A tyrosine on the face of a helix is the landmark of this site on the target, an autophagy-related protein from the grass family (Poaceae). The site runs from that helix to a neighboring strand and mixes nonpolar side chains with lysines and arginines. The binder is a nanobody. All structures and binding outcomes described here are computed, and none has been measured.

Target sequence: MAKTSSFKLEHPLEKRQSEANRIREKYPDRIPVIVEKAERSDIPDIDKKKYLVPADLTVGQFVYVVRKRIKLSAEKAIFIFVKNTLPPTAALMSSIYEENKDEDGFLYMTYSGENTFGVL

Starting nanobody: EVQLVESGGGVVQPGGSLRLSCAASGFTLGDYLMAWYRQAAGIERELIASIFDDGVTFYVDSVKGRFTISRDNSENTMYLQMNSLRAEDTGLYYCARLGLEPGDDHYWGQGTLVTVSS

The predicted pose of the binder on its target:
Amino acid sequence: MAKTSSFKLEHPLEKRQSEANRIREKYPDRIPVIVEKAERSDIPDIDKKKYLVPADLTVGQFVYVVRKRIKLSAEKAIFIFVKNTLPPTAALMSSIYEENKDEDGFLYMTYSGENTFGVL
Amino acid sequence: EVQLVESGGGVVQPGGSLRLSCAASGFTLGDYLMAWYRQAAGIERELIASIFDDGVTFYVDSVKGRFTISRDNSENTMYLQMNSLRAEDTGLYYCARLGLEPGDDHYWGQGTLVTVSS
């Protein structure tokens, strides 16, 4: 059974929708993103889950942001998934958002130390 | 007060070079994600180059190999070296300090105009 996002468990849909709408109205050039660790990964936890990402950052640049935020050792790999799939690193975050945003208006991303999503 | 002041724009022929400067005050430039954006007439600003606090750089494909972002932390200044300029590089160039979380605002300079014209 797929695990529900911790952010979704902590916040009712109406609240999440309202916040995402407010963000998109106030900051139309930024993407509201929720970043969470994949279950069973030994990679460090992230201390902040919510990001307002410039729409024209690439996925690769944002992966680098997350890597730095979790203070990952240089020799360790990180993989960031959208809907259990690795997005292309050259894709714009705005493109990923439009194709994958949740019904609440947030883009959900999961990071892991392993390139095999599905072990939840 | 956070301030960013761009300079170095001007008129240049295709194939020419310019170096833009972004002087920062009110914060330590080397501690933040910094970027250059450009805005052509009638188009939204686009990010073209960025530099992370550890010095790692990223570029969009349209400028890769022609533009170089750099900084001098002792002068609290960021630079954009632009070589092999093309007409499509014409626009208003902004430096920015990028915020990535709620409560972290973006900060922008006033922009410096680059015109590539034959």

Numbering is sequential along each chain and follows no antibody scheme. In the starting model, the binder's CDR2 loop gathers Phe52, Val56 and Phe58 around that tyrosine, Tyr64. Binder Ser50 hydrogen-bonds to target Gln61, and binder Asp53 forms a salt bridge with target Lys68. CDR3 lies along the strand, where the backbone of binder Leu100 pairs with that of target Leu52, and it also reaches target Arg30.

Design 1 combines T28S, D105E and H106I, and it scores above the starting nanobody. Binder position 28, in CDR1, makes no lasting contact as either threonine or serine. In CDR3, Asp105 only grazes target Tyr27 and Arg30, and Glu105 has no steady partner in this model. Ile106 rests against target Arg30, as the histidine did, while binder Asp54 gains contact with target Tyr64. Isoleucine may suit the hydrocarbon stretch of the arginine side chain, but the three effects cannot be separated. All three mutations are carried forward.

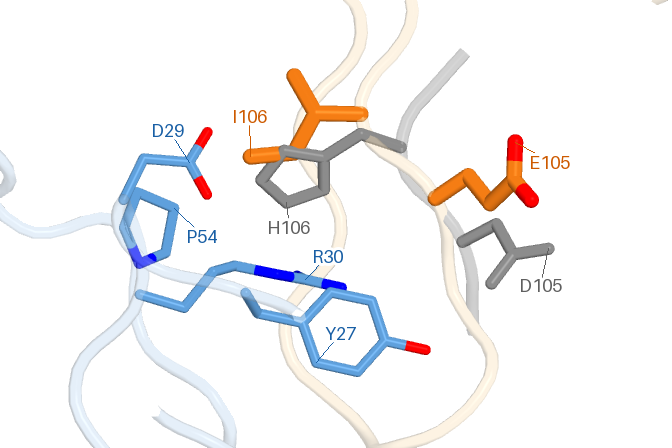
H106I and D105E near target Tyr27, Asp29, Arg30 and Pro54, with old side chains in gray, new ones in orange and target residues in blue. These views use one predicted model apiece and draw its polar contacts as dashes; only those that persist from model to model count as bonds in the text.

With V56P, design 2 underperforms the best design so far in silico. Binder Val56 leans on target Tyr64. Proline keeps that contact and also meets target Gln61, both by packing and through a backbone hydrogen bond, while binder Leu33 reaches target Pro54 and Leu57. However, binder Asp54 and Phe58 come off Tyr64, and binder Leu47 loses its backbone hydrogen bond to target Asp56. Proline restricts the backbone and may reshape CDR2 at the expense of its hold on the tyrosine. Val56 stays.

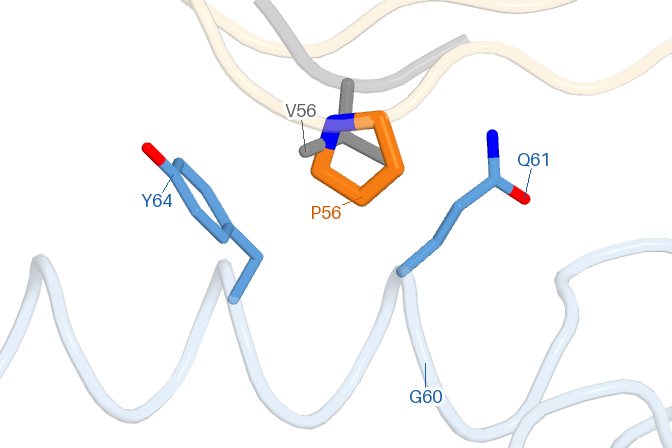
V56P beside target Gly60, Gln61 and Tyr64, with the old binder laid onto the new pose.

Design 3 makes L100V and E101V, and predicted binding is stronger. Binder Val100 keeps the backbone pairing with target Leu52 and the contact with Val65, although it no longer touches Val53 as the leucine did. Binder Glu101 had salt bridges to target Lys48 and Arg69. Valine gives these up and lies against Lys48 and Tyr51. Binder Pro102 also gains Tyr51, while the bond from binder Leu47 to target Asp56 disappears. Valine favors an extended backbone, which may suit pairing along a strand, and exposed salt bridges often contribute little because water competes for the charges. Both valines are kept, with neither credited alone.

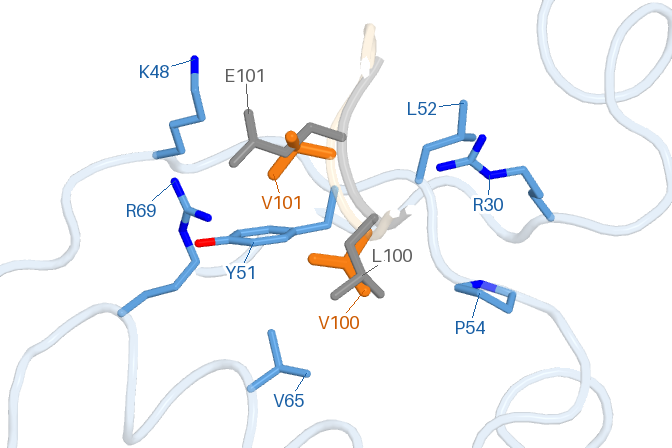
L100V and E101V among target residues including Lys48, Tyr51, Leu52, Val65 and Arg69.

D54Y, L98M and V100Y, together in design 4, are expected to hurt badly. The nanobody can no longer be placed reliably, so only the earlier contacts can be read. Binder Asp54 had a hydrogen bond to target Tyr64 and a salt bridge to Lys68, binder Leu98 lay on target Pro54, and binder Val100 sat between target Leu52 and Val65. Losing the charge or crowding the strand with a ring could each be responsible. None of these mutations is kept.

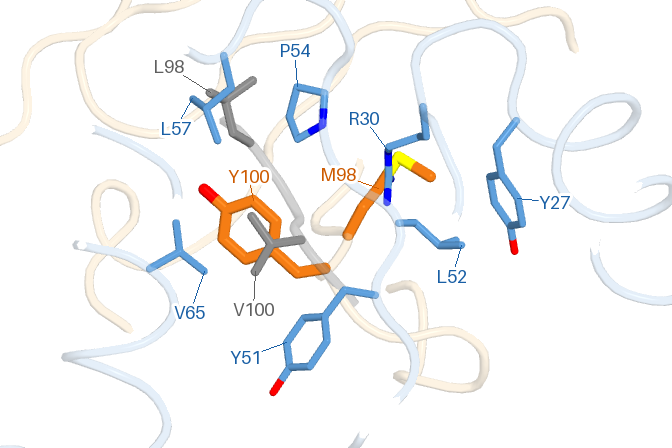
V100Y and L98M with nearby target residues including Tyr51, Leu52, Pro54, Leu57 and Val65.

Design 5 has the single mutation G99A, which is predicted to strengthen binding. Binder residue 99 hydrogen-bonds through its backbone to target Arg30 both before and after, so the contacts do not explain the gain. One possibility is that alanine, being less flexible than glycine, helps hold CDR3 in its bound shape. This becomes the best design so far.

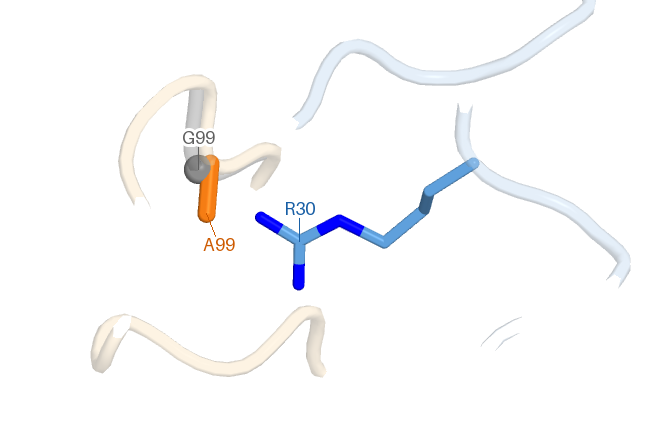
G99A next to target Arg30.

Design 6, with V56I and L98I, scores below design 5. Each isoleucine keeps its predecessor's target partner, Tyr64 for position 56 and Pro54 for position 98. The visible loss is in the framework, where binder Tyr37 no longer hydrogen-bonds to target Asp56. Small changes in size and branching may shift how the whole nanobody sits. Both mutations are dropped.

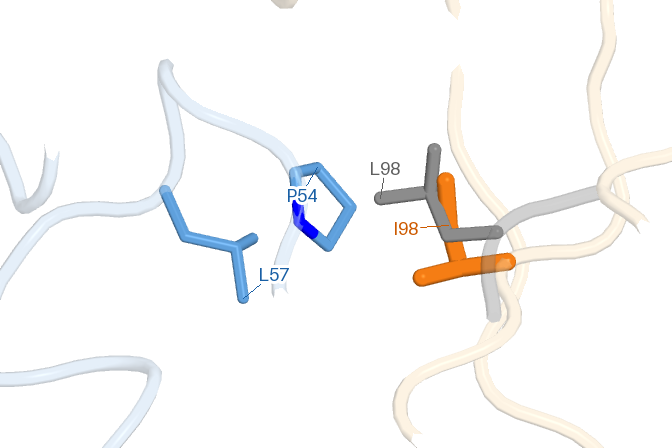
L98I beside target Pro54 and Leu57.

For design 7, carrying F58M, A99W and E105G, predicted binding is much weaker. No dependable model of the complex emerges. In design 5, binder Phe58 covers target Gln61 and Tyr64, the Ala99 backbone bonds to target Arg30, and Glu105 has acquired a hydrogen bond to target Tyr27. The mutations remove a ring from the helix face, put a very large side chain in place of a small one, and delete a polar contact. Any of these could matter, and the set is discarded.

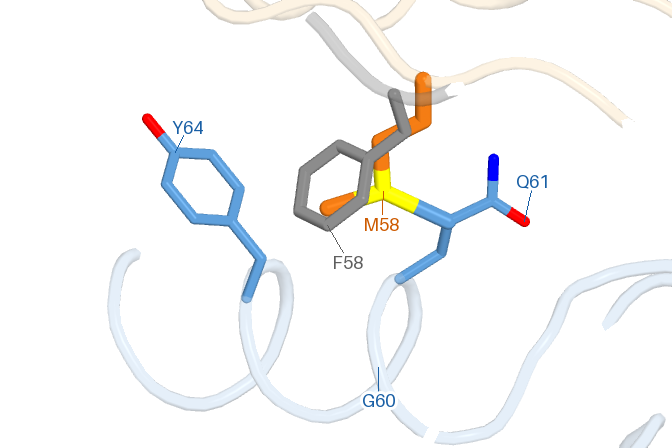
F58M near target Gly60, Gln61 and Tyr64.

Design 8 pairs F58G with P102V and falls far below the best design so far in silico. Its position on the target is uncertain. Glycine leaves nothing to replace the Phe58 ring against target Gln61 and Tyr64. Binder Pro102 had nestled against target Lys50, Tyr51 and Leu52, and valine lacks its backbone constraint. Both loops may be loosened at once, and neither mutation goes forward.

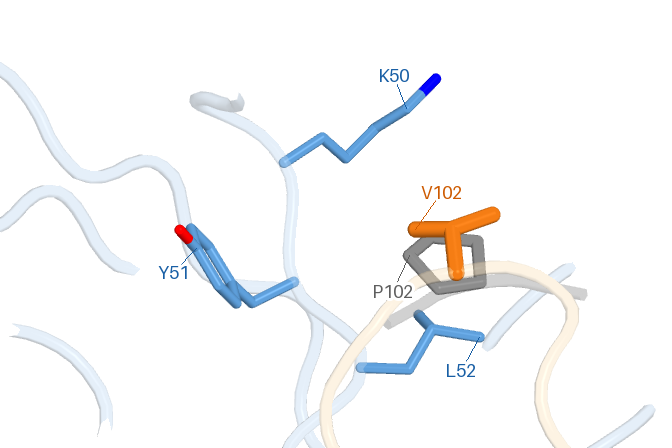
P102V alongside target Lys50, Tyr51 and Leu52.

D104Y, alone in design 9, is predicted to weaken binding. Binder residue 104 bonds to target Arg30 through its backbone, and tyrosine preserves that bond. The losses appear at binder Val101, which gives up its own backbone hydrogen bond to Arg30 and its contact with target Tyr51. This suggests that a side chain can influence the loop's shape without itself touching the target. Asp104 is retained.

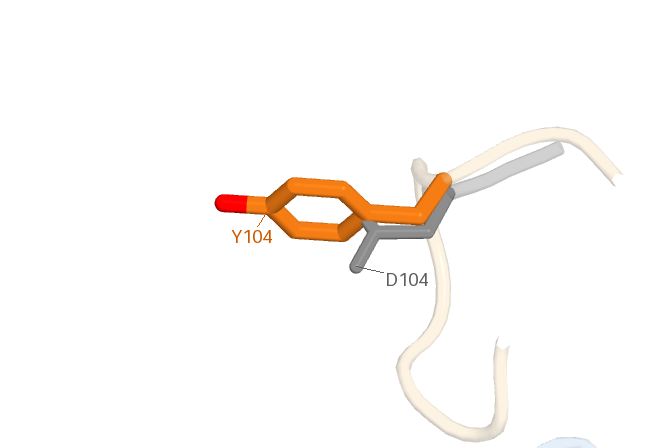
D104Y, with no target residue close enough to be drawn.

Design 10 introduces F58S and P102W and underperforms design 5 in silico. Binder Trp102 keeps the proline's partners, adds a backbone pairing with target Lys50, and extends to target Glu19, Ile23, Pro32 and Phe106. Binder Ser58 still touches target Gln61, now joined by binder Phe52, but loses Tyr64. The hydrogen bonds from binder Val101 to target Arg30 and from binder Glu105 to target Tyr27 also go. The wider reach apparently does not offset these losses, although the effect of tryptophan alone is unknown. The pair is set aside.

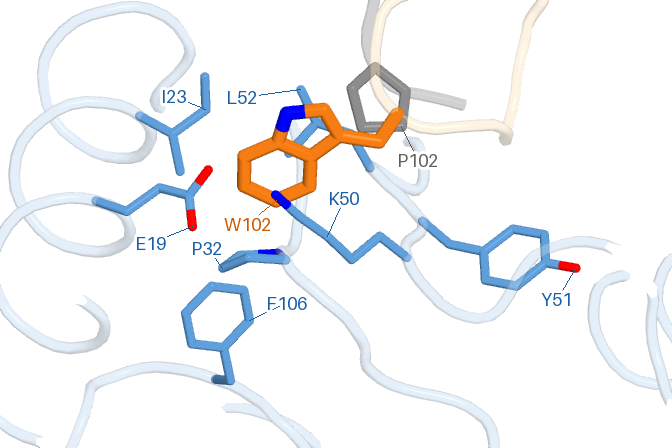
P102W among target Glu19, Ile23, Pro32, Lys50, Tyr51, Leu52 and Phe106.

In design 11, D53Y, D54S and D104R are expected to hurt severely. The modelled complex is too uncertain to show new contacts. Binder Asp53 and Asp54 both had salt bridges to target Lys68, Asp54 also bonded to Tyr64, and the Asp104 backbone bonded to target Arg30. Removing these acids and adding an arginine plausibly makes the binder a poorer match for a positively charged site. The aspartates remain.

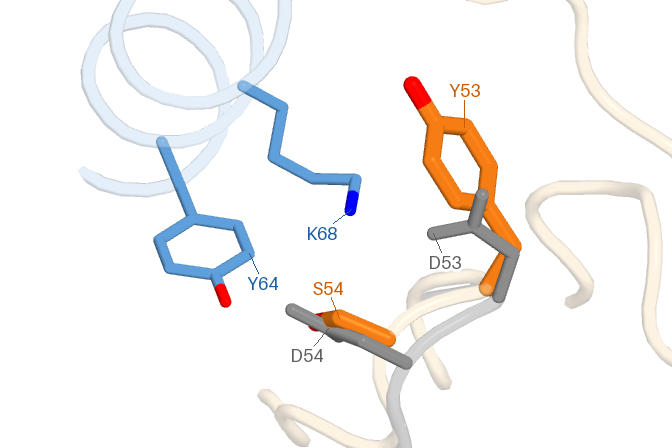
D54S and D53Y near target Tyr64 and Lys68, with the variant laid onto the earlier design's pose.

Design 12 changes only V100W and scores far below the best design so far. Tryptophan keeps the backbone pairing with target Leu52 and the contact with Val65, and it adds Tyr51. Its neighbors lose out: binder Leu98 leaves target Pro54, and binder Val101 loses both target Arg30 and Tyr51. The large ring seems to fit only by displacing the loop around it. Val100 stays.

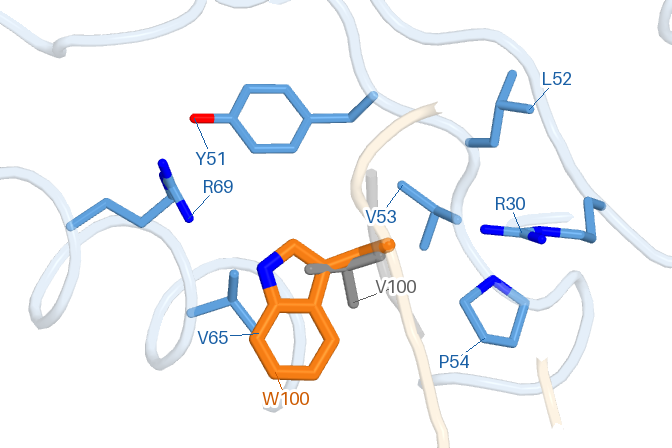
V100W surrounded by target residues including Arg30, Tyr51, Leu52, Pro54 and Val65.

D53E, in design 13, leaves predicted binding about the same. Binder Asp53 forms a salt bridge with target Lys68, whereas the longer glutamate finds no stable partner. That bridge therefore looks dispensable, perhaps because binder Asp54 also pairs with Lys68 and the loop's net charge is unchanged. Design 5 remains the best design so far.

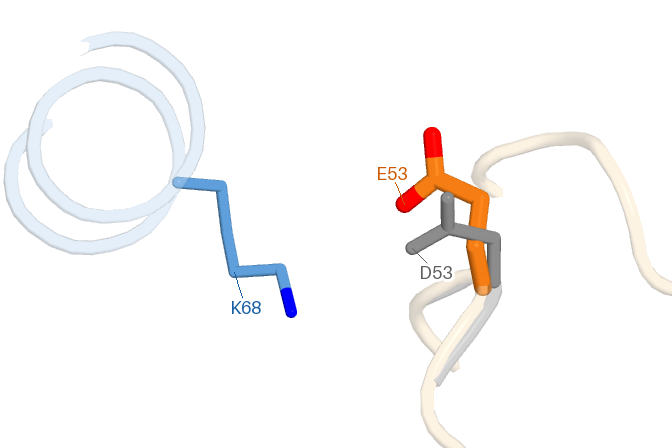
D53E beside target Lys68.

Design 14 carries I106T, and predicted binding is far weaker. In design 5, binder Ile106 lies against target Arg30 and Pro54, and threonine holds neither. It is branched like isoleucine but smaller and polar, so the likely cost is the loss of nonpolar cover over this patch. As a lone mutation, it gives direct evidence that the position matters in the models. Ile106 is kept.

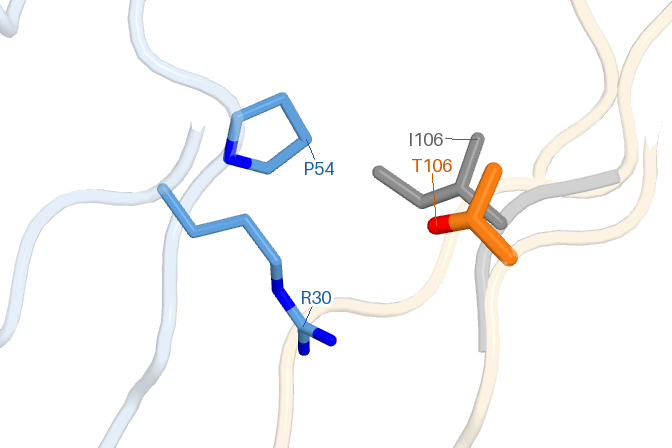
I106T near target Arg30 and Pro54.

V100Y, P102I and I106W make up design 15, which underperforms by a wide margin in silico. Each new residue keeps its predecessor's target partners: Leu52 and Val65 for Tyr100, Lys50 through Leu52 for Ile102, and Arg30 and Pro54 for Trp106. Tyr100 also reaches target Tyr51. Yet binder Tyr37 stops packing against target Asp56, binder Leu98 leaves Pro54, and binder Ala99 loses its bond to Arg30. The resemblance to V100W suggests crowding, though no single mutation can be blamed. None is adopted.

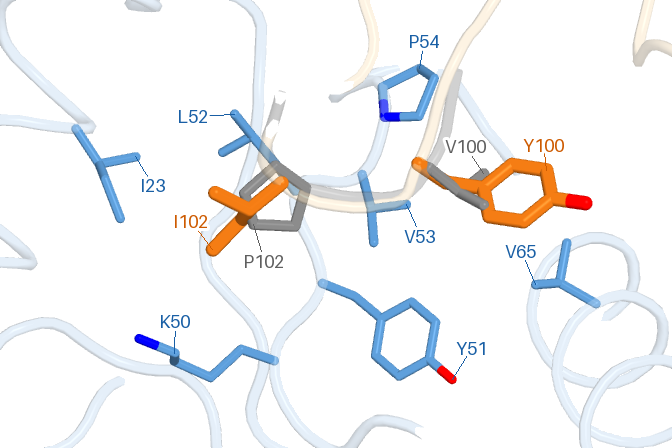
V100Y and P102I with target residues including Ile23, Lys50, Tyr51, Leu52 and Val65.

Design 16 joins V56P with V100L, a combination predicted to weaken binding greatly. The nanobody settles into no trustworthy placement, leaving the fate of its contacts with target Tyr64, Leu52 and Val65 unknown. Proline at binder position 56 was already unfavorable alone, and leucine at 100 reverses part of design 3. The two may compound each other, and both valines remain.

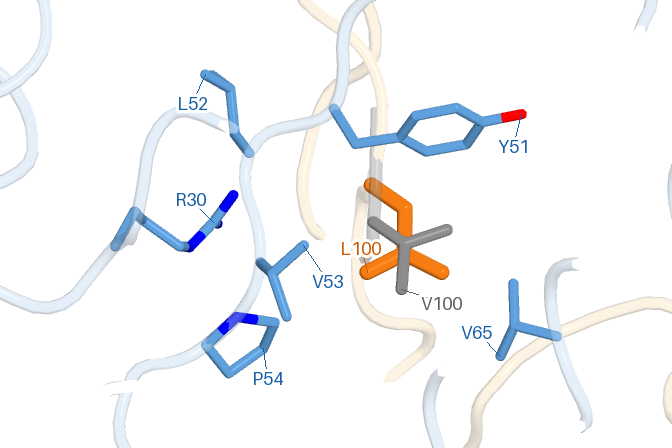
V100L near target residues including Tyr51, Leu52, Val53, Pro54 and Val65.

With V101E, D104E and I106S, design 17 scores far below design 5. Binder Glu101 regains the salt bridges to target Lys48 and Arg69, and positions 101 and 104 keep their backbone bonds to target Arg30. However, binder residues 101 and 102 both lose target Tyr51, and Ser106 falls away from Arg30 and Pro54. The serine echoes I106T and could account for much of the drop, which the restored salt bridges do not prevent. The mutations are rejected.

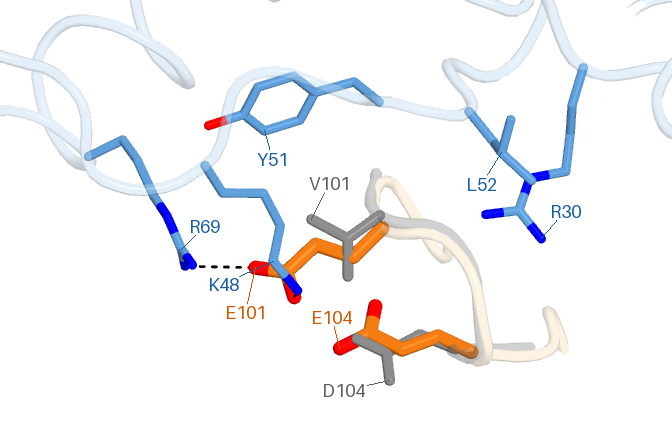
V101E and D104E with target Arg30, Lys48, Tyr51, Leu52 and Arg69.

Design 18 brings together V56W, A99I and D104Y, which are expected to hurt a great deal. No reliable bound arrangement is found. Binder Val56 had touched target Tyr64, while Ala99 and Asp104 offered their backbones to target Arg30. Every replacement is bulkier, and D104Y was unfavorable alone, so distorted loops are a reasonable guess. These mutations are not kept.

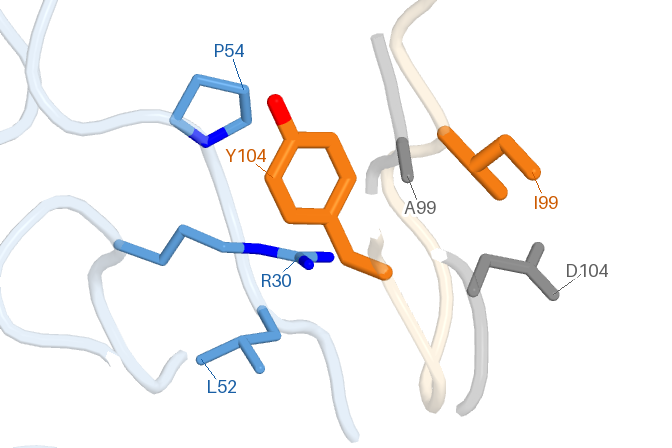
D104Y and A99I near target Arg30, Leu52 and Pro54, with the variant laid onto the earlier design's pose.

The best design overall is design 5, which carries T28S, G99A, L100V, E101V, D105E and H106I. Its predicted binding is far stronger than that of the starting nanobody, and its interface is modelled with confidence.

Final nanobody: EVQLVESGGGVVQPGGSLRLSCAASGFSLGDYLMAWYRQAAGIERELIASIFDDGVTFYVDSVKGRFTISRDNSENTMYLQMNSLRAEDTGLYYCARLAVVPGDEIYWGQGTLVTVSS

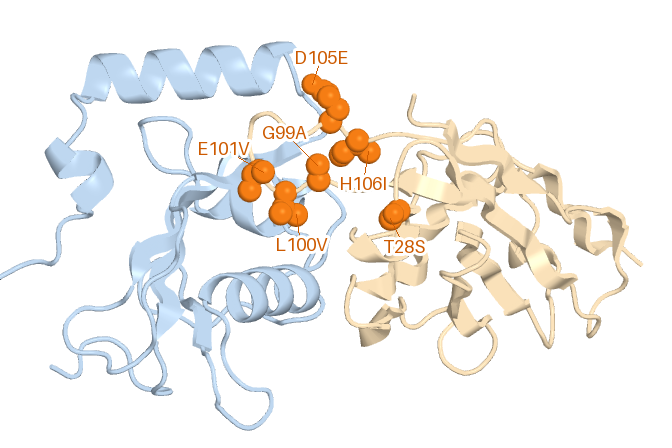
The whole final complex, with the target in pale blue, the binder in pale orange and the side chains that differ from the start as orange spheres.

On the target's helix, the predictions favor a CDR2 that surrounds Tyr64 with aromatic and compact nonpolar side chains, here Phe52, Val56 and Phe58. They also appear to favor negative charge near target Lys68, supplied by binder Asp53 and Asp54, although the Asp53 salt bridge itself can be spared. Hydrogen bonds from binder Ser50 to target Gln61 and from binder Tyr37 to target Asp56 complete this side.

Along the strand, they favor a compact, largely nonpolar CDR3 whose backbone bonds to target Leu52 and Arg30. In the binder, that means leucine at 98, alanine at 99, valines at 100 and 101, proline at 102, aspartate at 104, and isoleucine at 106 to cover target Arg30 and Pro54. They disfavor proline at 56, large rings at 100, tyrosine at 104 and small polar residues at 106. Every design that replaces Phe58 or enlarges Ala99 also scores lower, though always alongside other mutations. Across the site, the predictions favor side chains that fit without dislodging their neighbors over those that gain contacts at their neighbors' expense.